A phenylalanine on one of the target's helices sits amid this binding site, with small hydrophobic side chains nearby and charged ones further out. The target is protease synthase and sporulation negative regulatory protein PAI 1 from Propionibacteriaceae, and the design is a 73-residue helical minibinder.

Target sequence: MSESRVRAAQQSDVEALAALAAETFPMACPPEITDKDIAVFVETNLSPERFRAHLDAPLHAVLVHETDEGLDGYLLMMAGDDFLPDPSFGVTHLPAAYLSKCYVRLGSHGGAVSGALLDEAKRIAADDLHVASIWLNTSQDNIRARRFYEKHGFVRVGVKTMPVGDHVCDDYVYEHVLATS

Starting binder: MNWFERQIQAIVEAAQRHGEPTRAALYLLWQEVQEQAAERRPDEEDAARRSMSYEEFLAEYDRFKREAEAAAR

All structures here are predictions, and every effect on binding is computed from them rather than measured. Each mutant is built on and compared with the reference, the best design so far. Edited residues belong to the binder, and the partners they touch belong to the target.

The first mutant is Arg23Leu + Glu32Gln. Arg23 rests on the target's Gly165, while Glu32 lies against Phe41 and Asn45 and forms a salt bridge with Lys101. It underperforms badly in silico. No reliable binding mode emerges; losing the Lys101 pairing may contribute, but the edits cannot be separated.

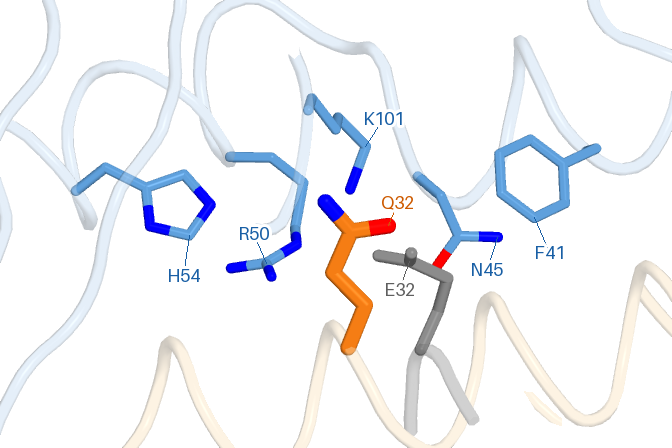
Glu32Gln, overlaid on the earlier pose near Phe41, Asn45 and Lys101, with the old side chain gray, the new one orange and target residues blue. Only one of the repeated predictions is pictured each time, with dashes for its possible hydrogen bonds; the text counts only contacts that most of the models share.

In Leu28Lys + Glu39Leu, the original Leu28 touches Ile33 and Phe41, and Glu39 pairs with the target's Arg50, hydrogen-bonds to His54 and meets His60. The pair is predicted to destabilize the complex. Leu39 trades its polar bonds for packing on Ala53, His54 and His60. Lys28 keeps the same neighbors, but plausibly pays for bringing a charge to a hydrophobic patch.

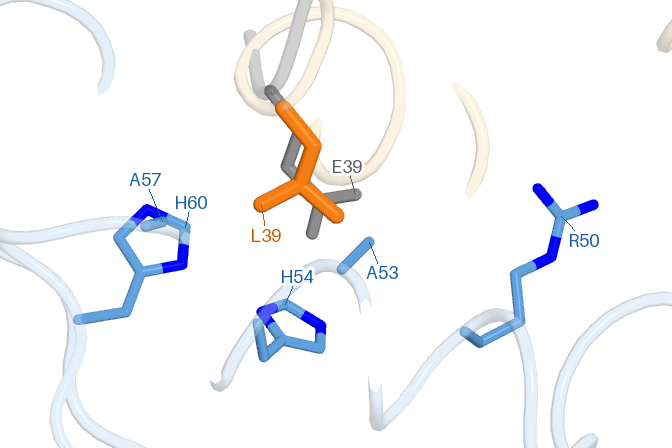
Glu39Leu beside the target's Arg50, Ala53, His54 and His60.

Ala10His + Tyr54Trp changes an alanine that grazes Thr44 and a tyrosine resting on Pro163. The computed result is level with the reference, which stays. His10 reaches Thr44 while Trp54 nearly loses Pro163, so the effects may be small or may cancel.

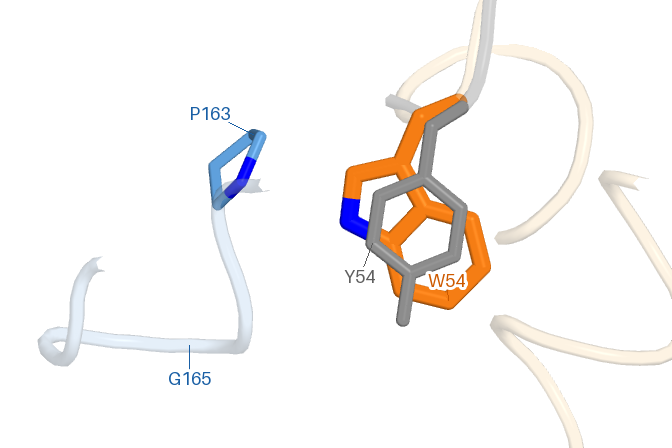
Tyr54Trp near the target's Pro163 and Gly165.

Next is Thr22Tyr + Leu28Phe. Thr22, in a loop, hydrogen-bonds to Asp37 through both backbone and side chain, and Leu28 sits on Ile33 and Phe41. A large destabilization is predicted, with no dependable docked structure. Either ring could be too bulky, and tyrosine probably cannot place its hydroxyl where threonine does.

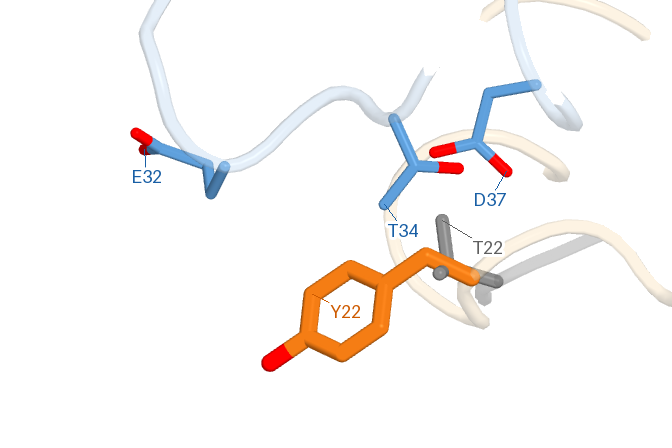
Thr22Tyr with the target's Glu32, Thr34 and Asp37.

Gln36Leu + Ala38Leu replaces a glutamine that hydrogen-bonds to Asn45 and leans on the target's Arg50, along with an alanine against Asp82 and Phe83. This mutant falls far below the reference in silico. Its placement is too uncertain to read contacts from, though a lost polar bond or crowding at position 38 could be responsible.

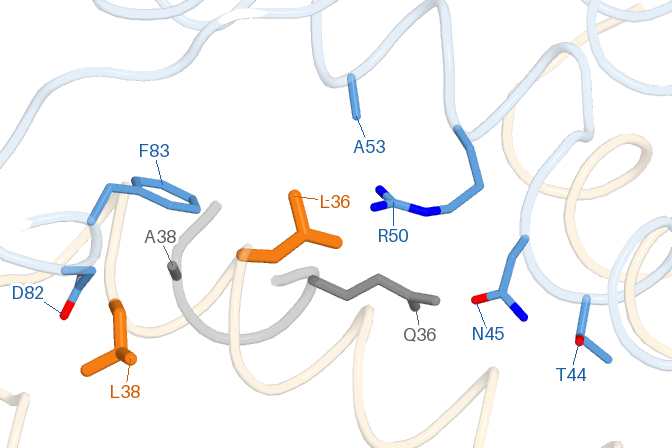
Gln36Leu + Ala38Leu, overlaid on the earlier pose near the target's Asn45, Arg50, Asp82 and Phe83.

In Gln7Glu + Ala25Gly + Leu28Met, Gln7 has no consistent partner, Ala25 touches Asp37, and Leu28 covers Ile33 and Phe41. The mutant outperforms in silico and becomes the reference. Met28 keeps both partners and adds Phe25, Gly25 only skims the surface, and Glu7 remains unengaged. The longer, flexible methionine may fill the patch better, though the gain belongs to all three edits together.

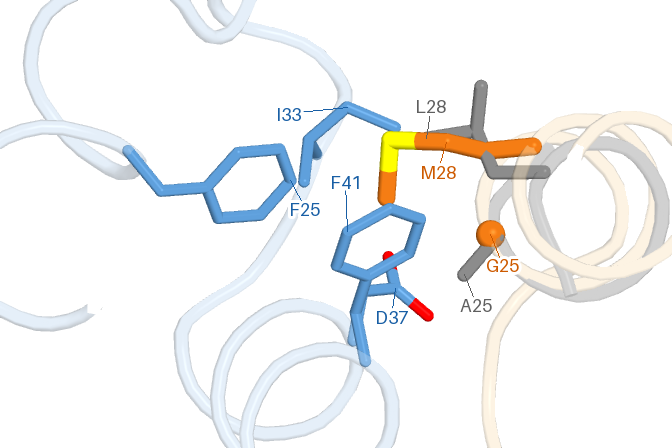
Leu28Met + Ala25Gly among the target's Phe25, Ile33, Asp37 and Phe41.

Glu32Gln + Glu35Ser + Glu55Phe alters two glutamates paired with Lys101 and a third that brushes Pro163. Glu35 also touches Tyr98 and hydrogen-bonds to Ser100. The prediction is a less stable complex. Gln32 still rests on Phe41 and Asn45, Ser35 hardly reaches the target, and Phe55 finds no partner. Leaving Lys101 without a counter-charge is the likely cost. Since this mutant still docks, Glu32Gln alone may not explain the first mutant's collapse.

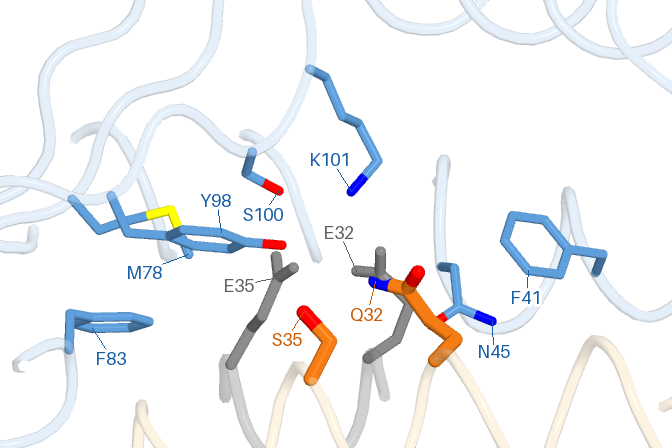
Glu32Gln + Glu35Ser near the target's Phe41, Asn45, Tyr98, Ser100 and Lys101.

Glu35Gly + Arg50Met + Tyr54Phe removes that same Glu35, the binder arginine paired with Asp82, and the tyrosine on Pro163. Predicted stability is essentially unchanged, and the reference stands. Gly35 and Met50 make no lasting contact, Phe54 shifts to Val164, and the target's Arg50 pairs with binder Glu7 instead of Glu39. Glu35 seems dispensable here, perhaps because Glu32 still serves Lys101.

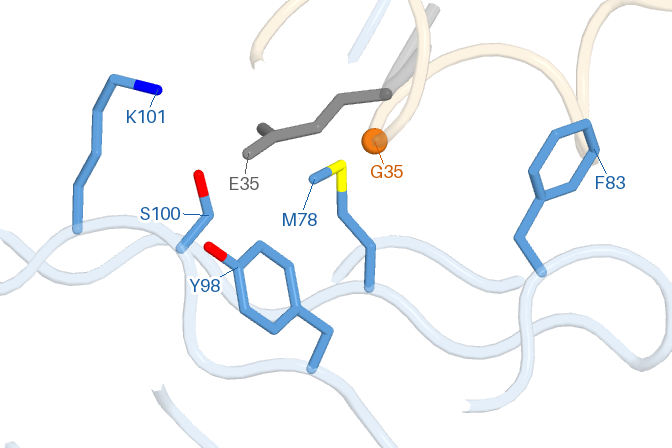
Glu35Gly facing the target's Tyr98, Ser100 and Lys101.

With Gln9Leu + Glu39Ser + Arg50Lys, the outgoing residues are an unengaged glutamine, the glutamate by the target's Arg50, His54 and His60, and the arginine bridging to Asp82. These edits are predicted to stabilize the complex, and all carry forward. Lys50 keeps the Asp82 bridge, Leu9 stays unengaged, and Ser39 makes only glancing contacts. Binder Glu7 takes over the target's Arg50, which may make Glu39 expendable, but the contacts do not clearly explain the gain.

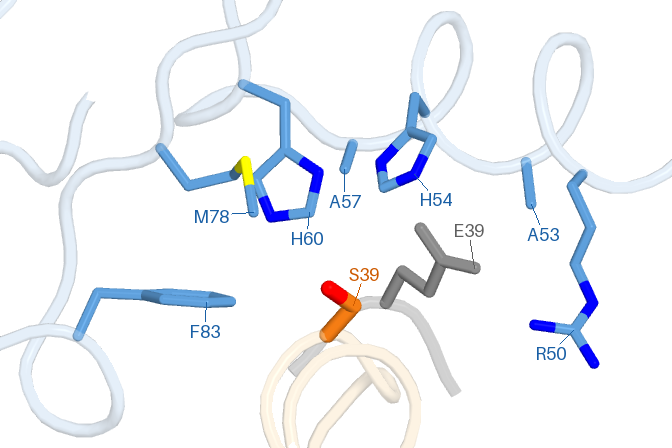
Glu39Ser near the target's Arg50, His54, His60, Met78 and Phe83.

Gln36Arg + Ser39Tyr changes that lightly engaged serine and a glutamine now hydrogen-bonded to the target's Arg50. It outperforms the reference in silico and replaces it. Tyr39 nestles against Met78, Ala79, Phe83 and Tyr98, and makes a hydrogen bond involving backbone with His60. Arg36 bonds to Asn45, although it sits close to the like-charged Arg50. An aromatic ring filling a largely hydrophobic space is a plausible explanation, but neither edit is tested alone.

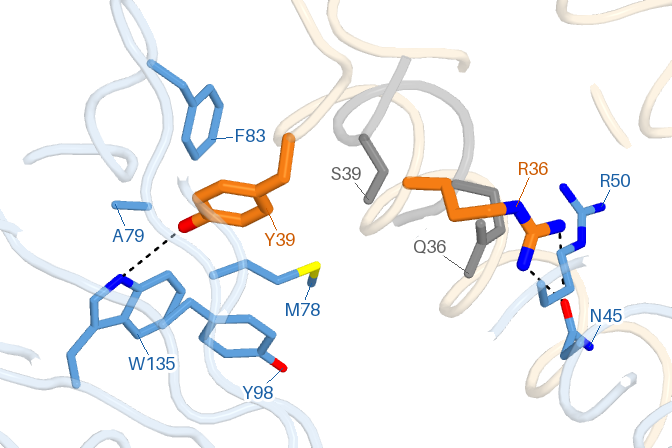
Ser39Tyr + Gln36Arg among the target's Asn45, Arg50, Met78, Ala79, Phe83 and Tyr98.

In Pro21Tyr + Tyr27Gln + Lys50Tyr, Pro21 lies on Val40, while Tyr27 and Lys50 by now just brush Met162 and Asp82. The complex is predicted to be much less stable. Gln27 gains a hydrogen bond to the Pro163 backbone, but Tyr50 has no partner, and Val40 loses both position 21 and binder Ala14. Removing the rigid proline may disturb the loop and its neighboring helix.

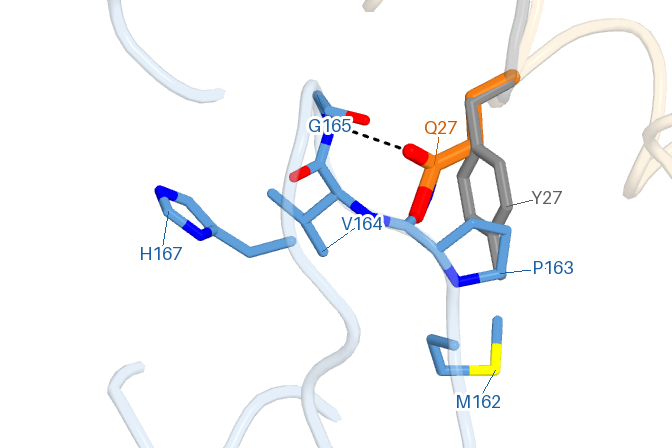
Tyr27Gln beside the target's Met162, Pro163 and Val164.

Thr22Tyr + Met28Glu + Leu29Gln edits the threonine bonded to Asp37, the methionine on Phe25, Ile33 and Phe41, and the leucine on Val40 and Phe41. In silico it underperforms by a wide margin. Tyr22 touches Asp37 and Val40 without hydrogen bonds, and Glu28 retains only Phe41. Gln29 leaves Val40 and bonds to Thr44 and Asn45, which apparently cannot repay the lost hydrophobic packing and Asp37 bonds.

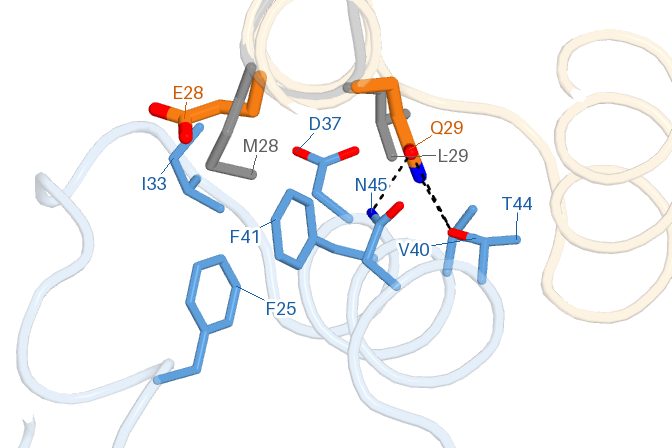
Leu29Gln + Met28Glu around the target's Phe25, Ile33, Val40, Phe41, Thr44 and Asn45.

For Ile11Leu + Pro21Ala + Glu35Arg, Ile11 starts on Thr44, Pro21 on Val40, and Glu35 among Met78, Tyr98, Ser100 and Lys101. Strong destabilization is predicted. Leu11 keeps Thr44, Ala21 leaves Val40, Arg35 holds only Tyr98, and binder Tyr39 loses His60 and Ala79. Because glycine is tolerated at 35 earlier, a positive charge near Lys101 is more suspect than the missing glutamate, as is the lost proline.

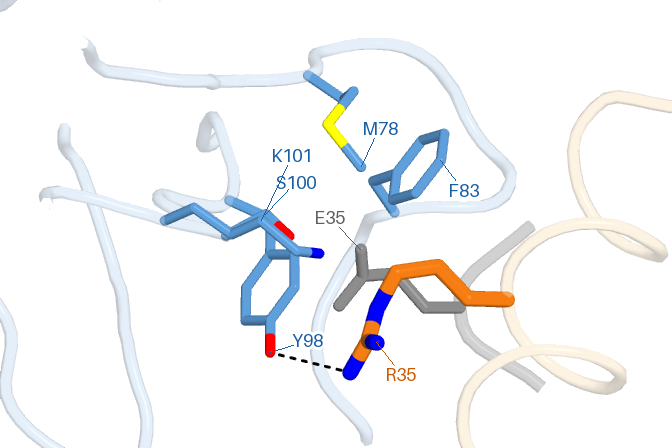
Glu35Arg near the target's Met78, Tyr98, Ser100 and Lys101.

Trp30Ile + Arg36Asp swaps a tryptophan with no regular target contact and the arginine lying by Asn45 and the target's Arg50. The mutant underperforms heavily in silico. Asp36 forms a salt bridge with Arg50, yet the Asn45 bond goes, and binder Glu35 loses Met78, Ser100 and Lys101. The short acid may shift the helix, or Trp30 may be needed for the binder's own fold.

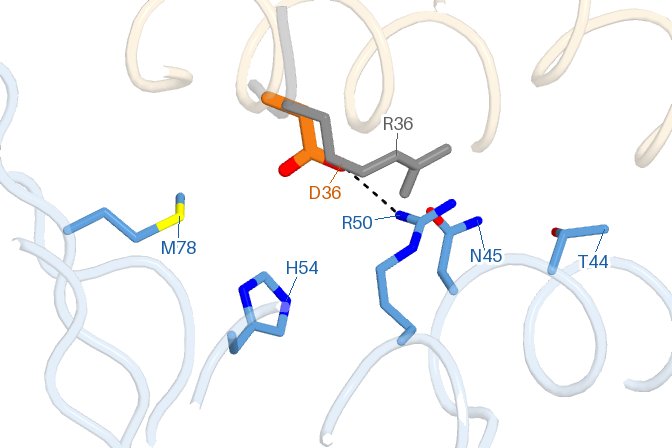
Arg36Asp beside the target's Thr44, Asn45 and Arg50.

Ala14Thr + Leu29Met concerns an alanine on Val40 and Glu43 and the leucine on Val40 and Phe41. The prediction is a tie, so neither edit is kept. Met29 preserves both partners, suggesting that another flexible hydrophobe fits. Thr14 adds Thr44 while binder Ile11 loses it.

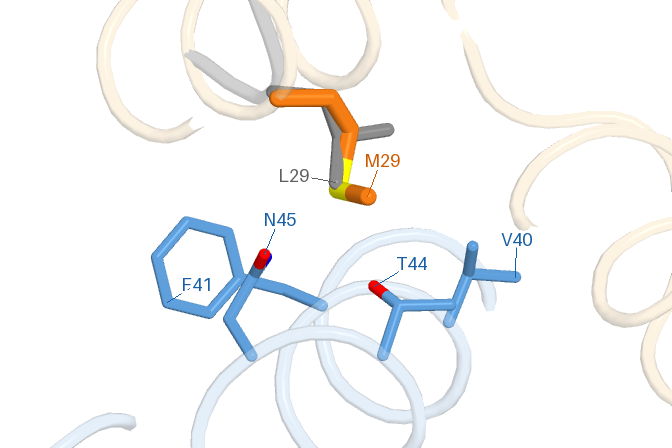
Leu29Met against the target's Val40 and Phe41.

Ile11Leu + Arg17Gln changes the isoleucine on Thr44 and an arginine that forms a salt bridge with Glu43. This combination underperforms in silico. Leu11 still meets Thr44, but Gln17 scarcely reaches Glu43, and binder Ala14 loses it too. The missing charge pair is the likelier cause, though Leu11 appears only in underperforming mutants.

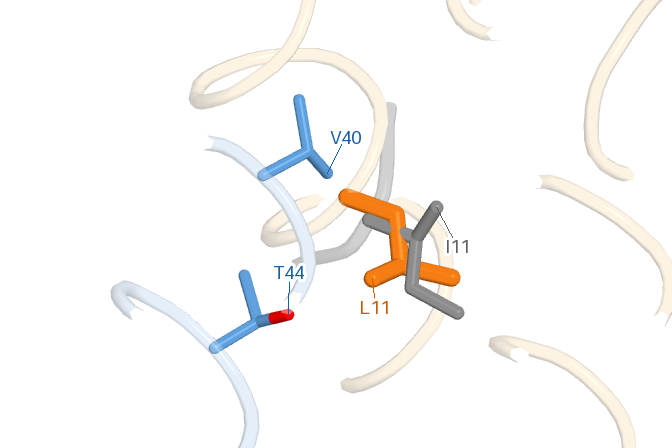
Ile11Leu near the target's Val40 and Thr44.

The best design overall is the Gln36Arg + Ser39Tyr mutant. Relative to the start it carries Gln7Glu + Gln9Leu + Ala25Gly + Leu28Met + Gln36Arg + Glu39Tyr + Arg50Lys, and it far outperforms that design in silico, with a confidently predicted interface.

Final binder: MNWFEREILAIVEAAQRHGEPTRAGLYMLWQEVQERAAYRRPDEEDAARKSMSYEEFLAEYDRFKREAEAAAR

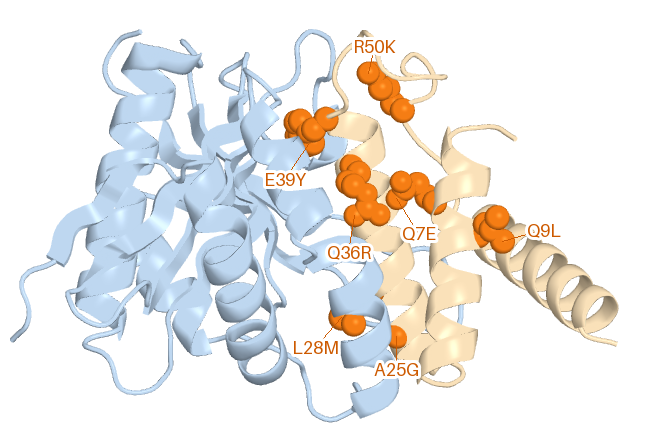
The whole final complex, with the target pale blue, the binder pale orange and side chains that differ from the start as orange spheres.

With the caveat that every edit is tested in company, the predictions favor flexible hydrophobes at binder positions 28 and 29, covering the target's Phe25, Ile33, Val40 and Phe41, and tyrosine at 39 against Met78, Phe83 and Tyr98. In the loop they favor Pro21 on Val40 and Thr22 bonded to Asp37. Around these, they favor Glu32 for Lys101, Arg17 for Glu43, Glu7 for the target's Arg50, and a long polar side chain at 36 that can reach Asn45.

They disfavor charge at 28, a bulky ring at 22, arginine at 35, replacing Pro21, and stripping both acids from Lys101. A new hydrogen bond or salt bridge is not enough when existing contacts are given up to make it.